Researcher: The target is an ABM domain-containing protein from Pseudomonas, possibly a single domain of it: MAKLVRSIIELETQMDESLHLEILLLLNNIKKNSPRCAGGTFKKNPSSGEWLIELVWYDAASMLAHFSSKSLQVLLKLLASRCSRLSFGEVSNTATLSCAASA

The starting binder is a nanobody: QVQLQESGGGLVQAGGSLRLSCAASGRTDSINDMGWFRQAPGTEREFVAAIRLSYGITYYADSVKGRFTISIDKAKNTVYLQMNSLKPEDTAVYYCAAFVNDPGFDFTEYWGQGTQVTVSS

Backbone model:
């Protein structure tokens, strides 16, 4: 397990170049506007075929502040409109979100 | 590839001072952040201080604000932690970290071996 605090988004979607770029742009904006975000990972899990977005935080307070941020809301809104399955939370406690694509 | 080597730990009386150093080598031009974390026995590693190398912005845990100062000598690729007004609860192994995050979001973290700081009352 990594030693830094992590927030996780898991998503199932038909990923194309356009969506991948949109997600990267939003993630870079989150990092730019989040002073205690050290960075993150955006990649496909080869075992499950789902996509993983991990953001890494210096401390838990910074991660919790991120959970109520507008930039996260923008990202989750995009993902909810494009994914068949979406979950969000911290590494040990995620919750499934409603997706328009799954309907 | 980045290698980190900490130094400067030791035994000091409460109220004393210590300066930790962390020398980075390898592909240091890719490092976004450098920082210090600490871990006491039976606890999780906790954030102490970090510097974002773009613009030199510094961050501190509330427990060390006003007592600790992080700085960097870019010519030596070395980050320092000046620790003043030390307390017994500052006793821990202090780890240097370096974080690399490219625009494609492929995060990498590098850690030193740690240096022991012991503050006696």
């Amino acid at each position: 397990m990594a030693k830094l605090v992590r927030s996780i988004i898991e998503l199932e979607t038909q990923m194309d170049e356009s969506l991948h770029l949109e997600i990267l742009l939003l993630l870079n904006n989150i990092k730019k506007n989040s002073p205690r975000c050290a960075g993150g990972t955006f990649k496909k899990n080869p075992s499950s075929g789902e996509w993983l977005i991990e953001l890494v935080w210096y401390d838990a307070a910074s991660m919790l502040a991120h959970f109520s941020s507008k930039s996260l809301q923008v990202l989750l809104k995009l993902l909810a409109s494009r994914c068949s399955r979406l979950s969000f939370g911290e590494v040990s406690n995620t919750a499934t979100l409603s997706c328009a694509a799954s309907a | 590839q980045v290698q980190l080597q900490e130094s400067g730990g030791g035994l000091v009386q409460a109220g004393g001072s210590l300066r930790l150093s962390c020398a980075a080598s390898g592909r240091t031009d890719s490092i976004n952040d450098m920082g210090w974390f600490r871990q006491a026995p039976g606890t999780e590693r906790e954030f102490v201080a970090a510097i974002r190398l773009s613009y030199g912005i510094t961050y501190y845990a509330d427990s060390v604000k006003g007592r600790f100062t992080i700085s960097i000598d870019k010519a030596k690729n070395t980050v320092y932690l000046q620790m003043n007004s030390l307390k017994p609860e500052d006793t821990a192994v202090y780890y240097c970290a370096a974080f690399v995050n490219d625009p494609g979001f492929d995060f990498t973290e590098y850690w030193g071996q740690g240096t022991q700081v012991t503050v006696s009352s």

Where do they meet?

Modeller: The site spans a target helix carrying Leu24, Leu27, Asn28 and Lys31, the strand from Ala38 to Phe42, strand residues Arg6, Leu55 and Val56, and loops bearing Leu4, Pro35 and Tyr58. Numbering is sequential along each chain, with no antibody scheme. Every structure and binding effect here is inferred by computation, not observed.

Researcher: What does the binder mutant p.Tyr59Phe/p.Phe99Met/p.Asn101Gly/p.Phe105Ser do?

Modeller: Binder Tyr59 and Asn101 hydrogen-bond to the target backbone at Pro35 and Gly40, respectively. Binder Phe99 touches target Leu4, Ala38 and Tyr58, while binder Phe105 lies between helix and strand. The mutant ranks worse than the start, which is kept. Both hydrogen bonds disappear, Met99 loses target Ala38, and Ser105 only grazes the strand. Lost packing probably matters, but no single mutation can be blamed.

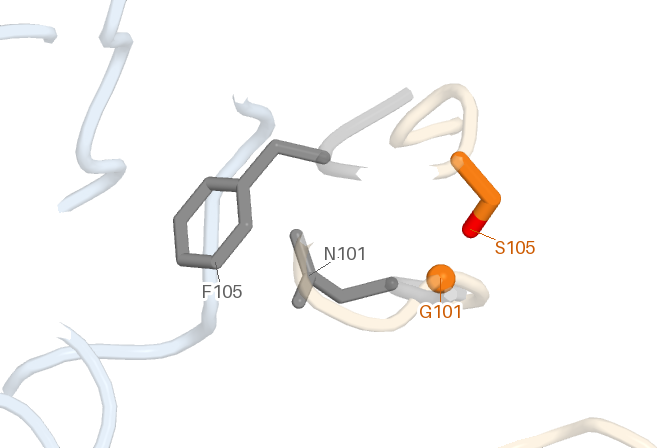
Mutations p.Phe105Ser and p.Asn101Gly, with the old binder laid onto the new pose: old side chains are gray, new ones orange and target residues blue, though none is close enough to appear here. Throughout, dashed lines are the polar contacts of just the one model drawn; the description keeps to bonds found in a majority of the models.

Researcher: And p.Phe105Trp alone?

Modeller: Phe105, in the binder's CDR3 loop, rests against target Leu24, Leu27, Asn28, Lys31, Gly40, Thr41 and Leu55, and pairs its backbone with target Phe42. Tryptophan is expected to enhance affinity, and this mutant becomes the running best. It keeps that pairing and the leucine contacts, reaches target Gly39 and hydrogen-bonds to target Asn28, which loses its bond to binder Pro103. The larger ring, with its NH donor, plausibly suits a hydrophobic pocket with a polar rim.

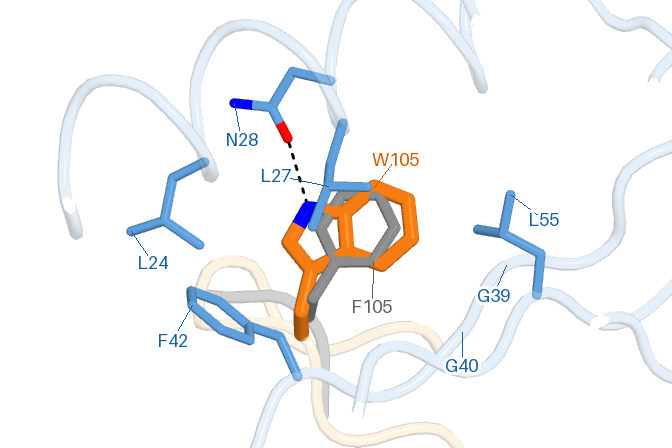
Mutation p.Phe105Trp among target Leu24, Leu27, Asn28, Phe42 and Leu55.

Researcher: What about p.Glu109Met?

Modeller: Glu109, further along CDR3, forms a salt bridge with target Arg6. The swap is computed to be unfavorable. Methionine touches target Leu4 instead, and binder Trp105 loses contact with target Thr41. The nonpolar contact apparently cannot make up for the charge pair.

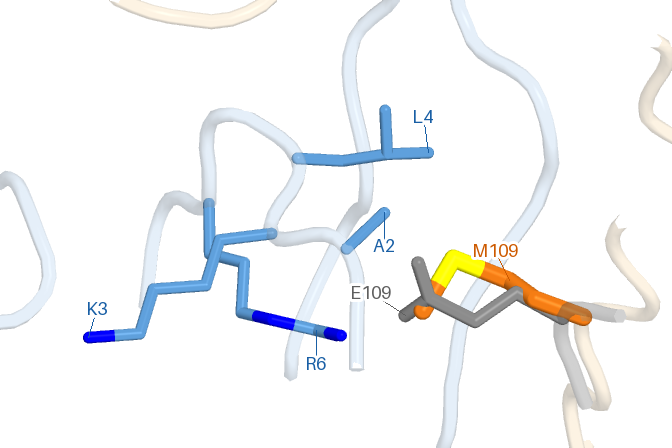
Mutation p.Glu109Met beside target Ala2, Lys3, Leu4 and Arg6.

Researcher: And reversing the charge, with p.Glu109Arg?

Modeller: This also removes the acidic partner of target Arg6. It is predicted to be neutral, so glutamate stays. Arg109 sits near the like charge of target Arg6, but binder Glu44 gains a salt bridge to target Lys3, which may compensate.

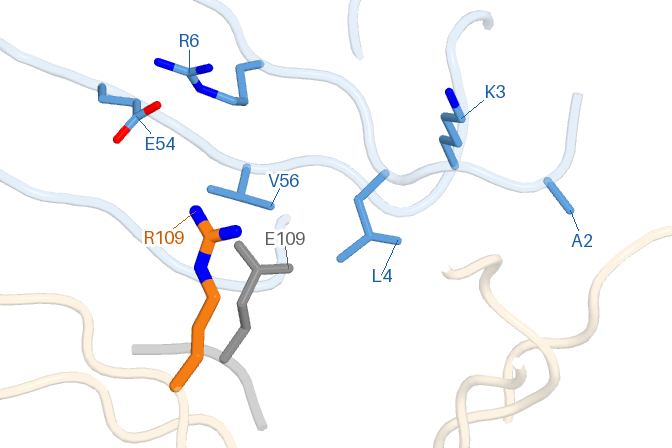
Mutation p.Glu109Arg with target Lys3, Leu4, Arg6, Glu54 and Val56.

Researcher: How does p.Trp105Ser fare?

Modeller: Binder Trp105 fills the pocket lined by target Leu24, Leu27 and Leu55. Serine is expected to reduce affinity. It merely brushes target Thr41, and the backbone bonds from binder 105 to target Phe42 and binder Phe107 to target Gly40 vanish, although binder Asp106 gains a salt bridge to target Lys43. The ring probably holds this stretch of CDR3 against the strand.

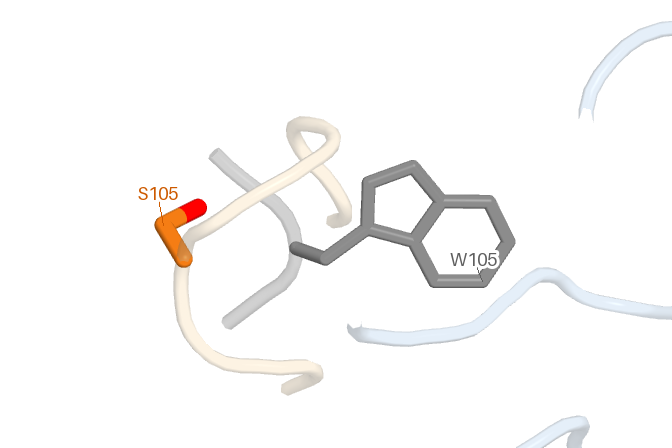
Mutation p.Trp105Ser, with the old binder laid onto the new pose and no target residue near enough to draw.

Researcher: What happens with p.Arg52Ile, in CDR2?

Modeller: Binder Arg52 hydrogen-bonds to the backbone of target Pro35 and Cys37, close to positively charged target Lys31. The mutant ranks about level with the running best and is not kept. Isoleucine makes no lasting contact, so relief of charge repulsion may offset the lost bonds.

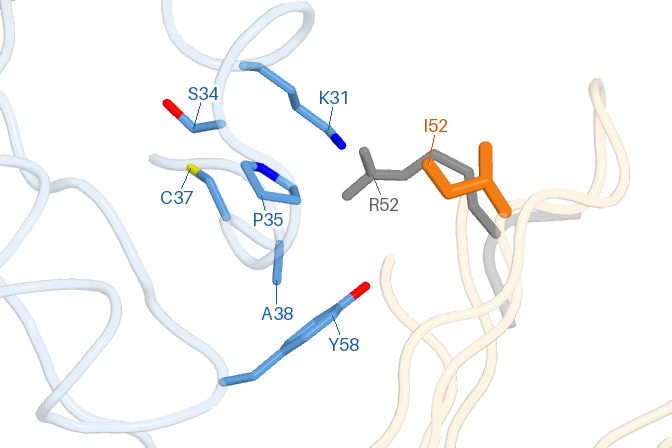
Mutation p.Arg52Ile near target Lys31, Pro35, Cys37 and Tyr58.

Researcher: And p.Glu109Tyr?

Modeller: A ring replaces the glutamate paired with target Arg6. The change is predicted to be deleterious. Tyr109 and binder Phe107 both settle against target Leu4, but as with methionine, extra packing seems a poor trade for the salt bridge.

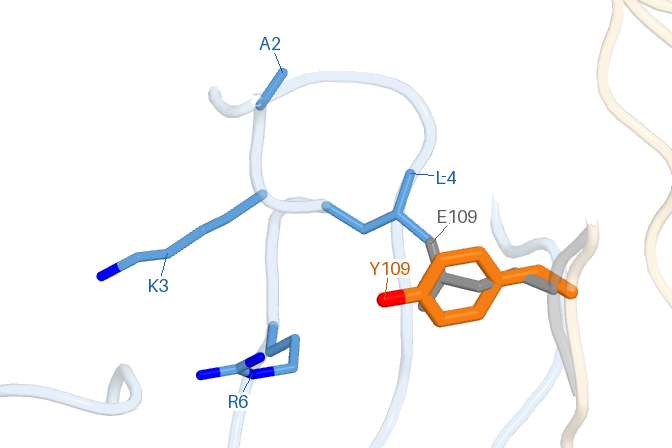
Mutation p.Glu109Tyr beside target Ala2, Lys3, Leu4 and Arg6.

Researcher: What does p.Trp105Gln do?

Modeller: The tryptophan both contacts the target's leucines and bonds to its Asn28. Glutamine ranks worse. It only skims target Thr41 and Lys43, and the backbone pairing with target Gly40 and Phe42 is lost again. A flexible polar side chain appears unable to anchor the loop, even though it can donate hydrogen bonds.

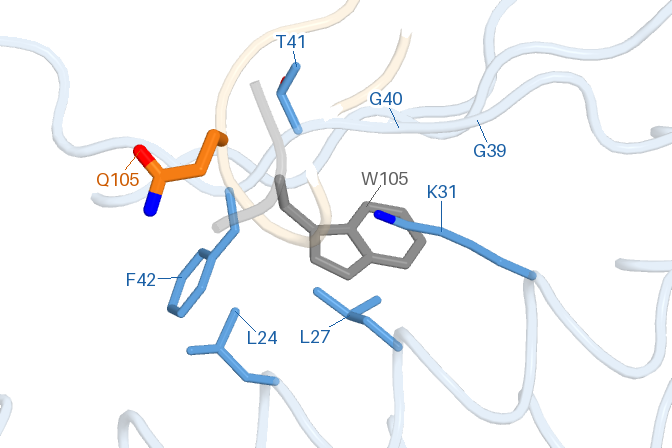
Mutation p.Trp105Gln with target Leu24, Leu27, Lys31, Thr41 and Phe42.

Researcher: And p.Trp105Tyr?

Modeller: This exchanges the indole in that leucine-lined pocket for a phenol. Affinity is expected to stay about the same, and tryptophan remains. Tyrosine touches target Leu24 and Leu27, hydrogen-bonds to the helix backbone and Asn28, and preserves the pairing with target Phe42. An aromatic ring with a polar group seems to be the useful common feature.

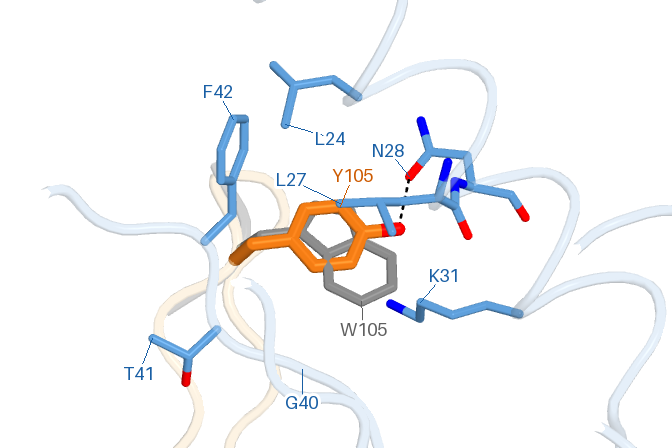
Mutation p.Trp105Tyr among target Leu24, Leu27, Asn28 and Phe42.

Researcher: What about p.Ser30Ile/p.Ser54Pro/p.Asn101Gln/p.Asp106Glu?

Modeller: Binder Ser30 in CDR1 and Ser54 in CDR2 have no persistent target contact. Binder Asn101 touches target Lys31 and Gly39 and bonds to the Gly40 backbone, while binder Asp106 grazes the strand. The combination is predicted to be beneficial and becomes the running best, with Trp105 retained. The new residues behave much like the old. Binder Arg52 gains a hydrogen bond to target Tyr58, while binder Phe107 loses its backbone bond to target Gly40. These contacts do not clearly explain the gain, and no mutation can be credited alone.

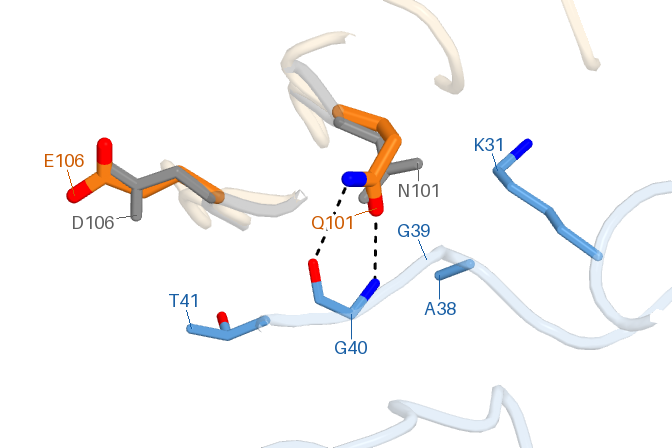
Mutations p.Asn101Gln and p.Asp106Glu with target Lys31 and Ala38 through Thr41.

Researcher: On that background, how does p.Arg52Ser/p.Tyr59Arg/p.Glu106Thr/p.Phe107Trp do?

Modeller: Binder Arg52 and Tyr59 engage target Pro35 and Tyr58. Binder Glu106 brushes the strand, and binder Phe107 covers target Ala38 through Gly40 and Val56. The mutant ranks far worse. Ser52 loses the arginine's bonds, Arg59 bonds to the target Pro35 backbone, and Thr106 and Trp107 touch much the same surface as before, though Trp107 lacks a backbone bond to target Thr41. Weaker CDR2 anchoring and a bulkier ring on the strand may both contribute, but their effects cannot be separated.

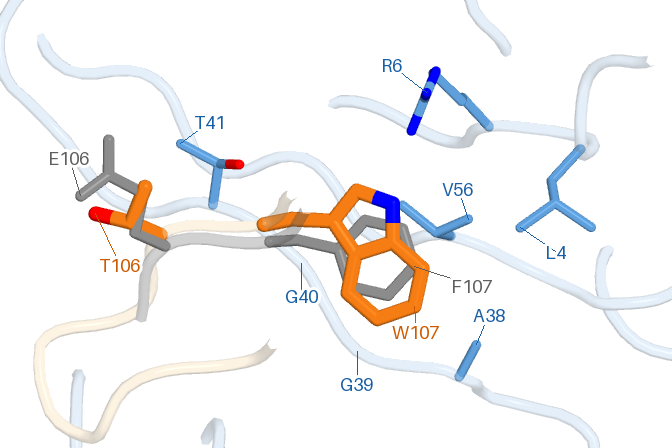
Mutations p.Phe107Trp and p.Glu106Thr with target Leu4, Arg6, Ala38 through Thr41 and Val56.

Researcher: And p.Tyr55Gly/p.Gln101Asn/p.Trp105Phe/p.Glu106Asn?

Modeller: Binder Tyr55 has no stable contact and Glu106 only a glancing one, while Gln101 and Trp105 bond to target Gly40 and Asn28, respectively. This set is computed to be unfavorable. Asn101 keeps the glutamine's contacts, but Phe105 lacks the bond to target Asn28, and binder Arg52 loses its bonds to target Pro35 and Tyr58. That fits the earlier preference for tryptophan without isolating it.

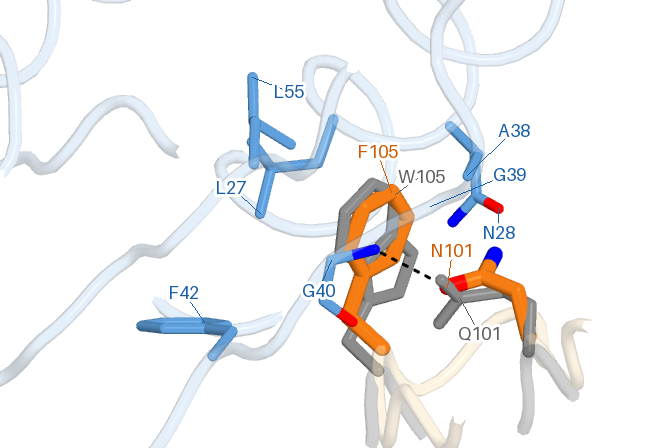
Mutations p.Trp105Phe and p.Gln101Asn with target Leu27, Asn28, Gly40, Phe42 and Leu55.

Researcher: What comes of p.Arg52Trp/p.Tyr59Arg/p.Phe99Leu/p.Gln101Leu?

Modeller: Binder Arg52, Tyr59 and Phe99 surround target Tyr58, and binder Gln101 bonds to the strand. The mutant is expected to reduce affinity greatly. No reliable bound arrangement emerges, so its contacts cannot be described. Changing so much around target Tyr58 may remove the fit that orients the nanobody.

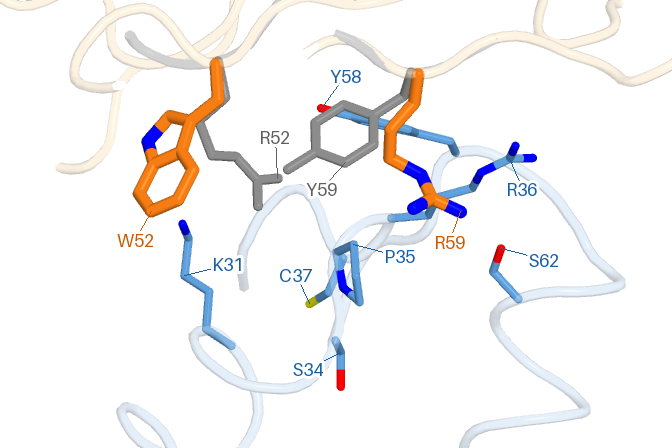
Mutations p.Arg52Trp and p.Tyr59Arg, laid onto the earlier design's pose, near target Lys31, Pro35, Arg36 and Tyr58.

Researcher: What about p.Gln101Met by itself?

Modeller: Binder Gln101 lies against target Lys31 and Gly39 and bonds to the Gly40 backbone. Methionine is predicted to be neutral and is not carried forward. It keeps the packing without the bond, while binder Phe107 regains its backbone pairing with target Gly40, perhaps balancing the loss.

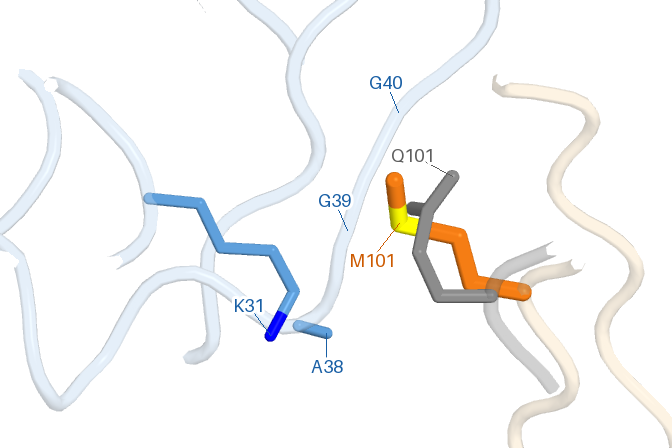
Mutation p.Gln101Met beside target Lys31, Ala38, Gly39 and Gly40.

Researcher: And p.Val100Ile?

Modeller: Binder Val100, in CDR3, makes no sustained contact with the target. The mutant ranks about the same, so valine stays. Isoleucine makes none either, and its extra carbon presumably adds nothing to the interface.

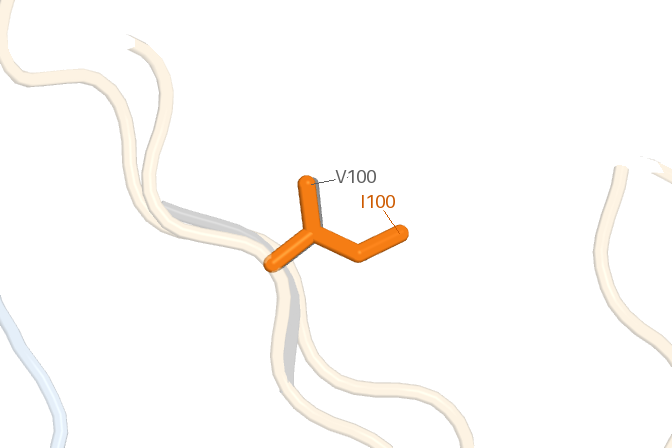
Mutation p.Val100Ile, with no target residue close enough to draw.

Researcher: How does p.Arg52Ile fare on the present running best?

Modeller: Binder Arg52 now bonds to target Tyr58 as well as the Pro35 and Cys37 backbone. Here the mutation is computed to be unfavorable. Isoleucine scarcely reaches target Tyr58, binder Tyr59 loses contact with that ring, and binder Phe107 loses its bond to target Thr41. The arginine seemingly has more to lose in this background, which could explain why the same swap is neutral in the earlier one.

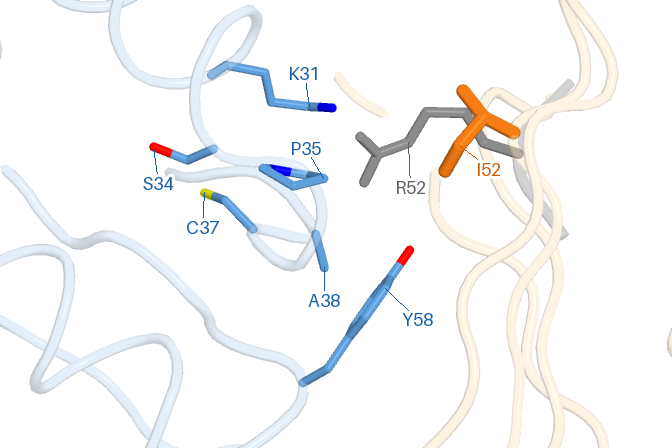
Mutation p.Arg52Ile with target Lys31, Ser34, Pro35, Cys37, Ala38 and Tyr58.

Researcher: And p.Gly104Gln?

Modeller: Binder Gly104, in CDR3, lightly touches target Phe42. No change in affinity is expected, and glycine stays. Glutamine makes the same faint contact, suggesting that its side chain finds no partner.

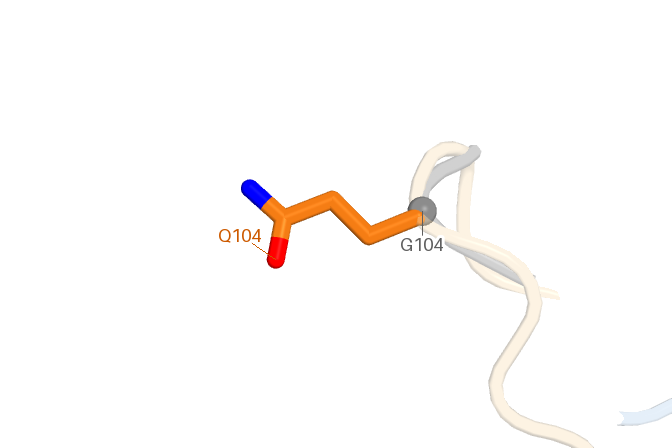
Mutation p.Gly104Gln, with no target residue near enough to show.

Researcher: Which design comes out best overall?

Modeller: The one carrying p.Ser30Ile/p.Ser54Pro/p.Asn101Gln/p.Phe105Trp/p.Asp106Glu, which ranks better than the start and has a confidently predicted interface: QVQLQESGGGLVQAGGSLRLSCAASGRTDIINDMGWFRQAPGTEREFVAAIRLPYGITYYADSVKGRFTISIDKAKNTVYLQMNSLKPEDTAVYYCAAFVQDPGWEFTEYWGQGTQVTVSS

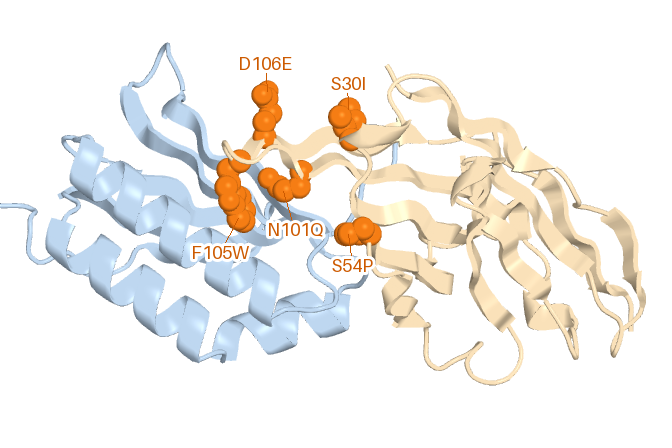
The whole final complex, with the target pale blue, the binder pale orange and side chains that differ from the start as orange spheres.

Researcher: So what does this target want from a binder?

Modeller: The predictions most clearly favor an aromatic anchor with a hydrogen-bonding group at binder position 105. Tryptophan or tyrosine meets the target's leucines and Asn28 while the backbone pairs with target Phe42. Phenylalanine ranks below tryptophan, and serine and glutamine give up the pocket.

Around target Tyr58, the favored design keeps binder Arg52 for hydrogen bonds and Tyr59 and Phe99 for aromatic packing, with binder Phe107 on the strand, although those rings are changed only in combinations. At binder 109, the predictions favor glutamate facing target Arg6 over methionine or tyrosine, while arginine is tolerated, possibly through compensation elsewhere. Binder 101 accepts glutamine or methionine, and 100 and 104 tolerate the substitutions tried.

The models argue against removing the ring at 105, trading the salt bridge for nonpolar packing, or replacing several partners of target Tyr58 at once. They also caution against assuming that a mutation neutral in one background stays neutral in another.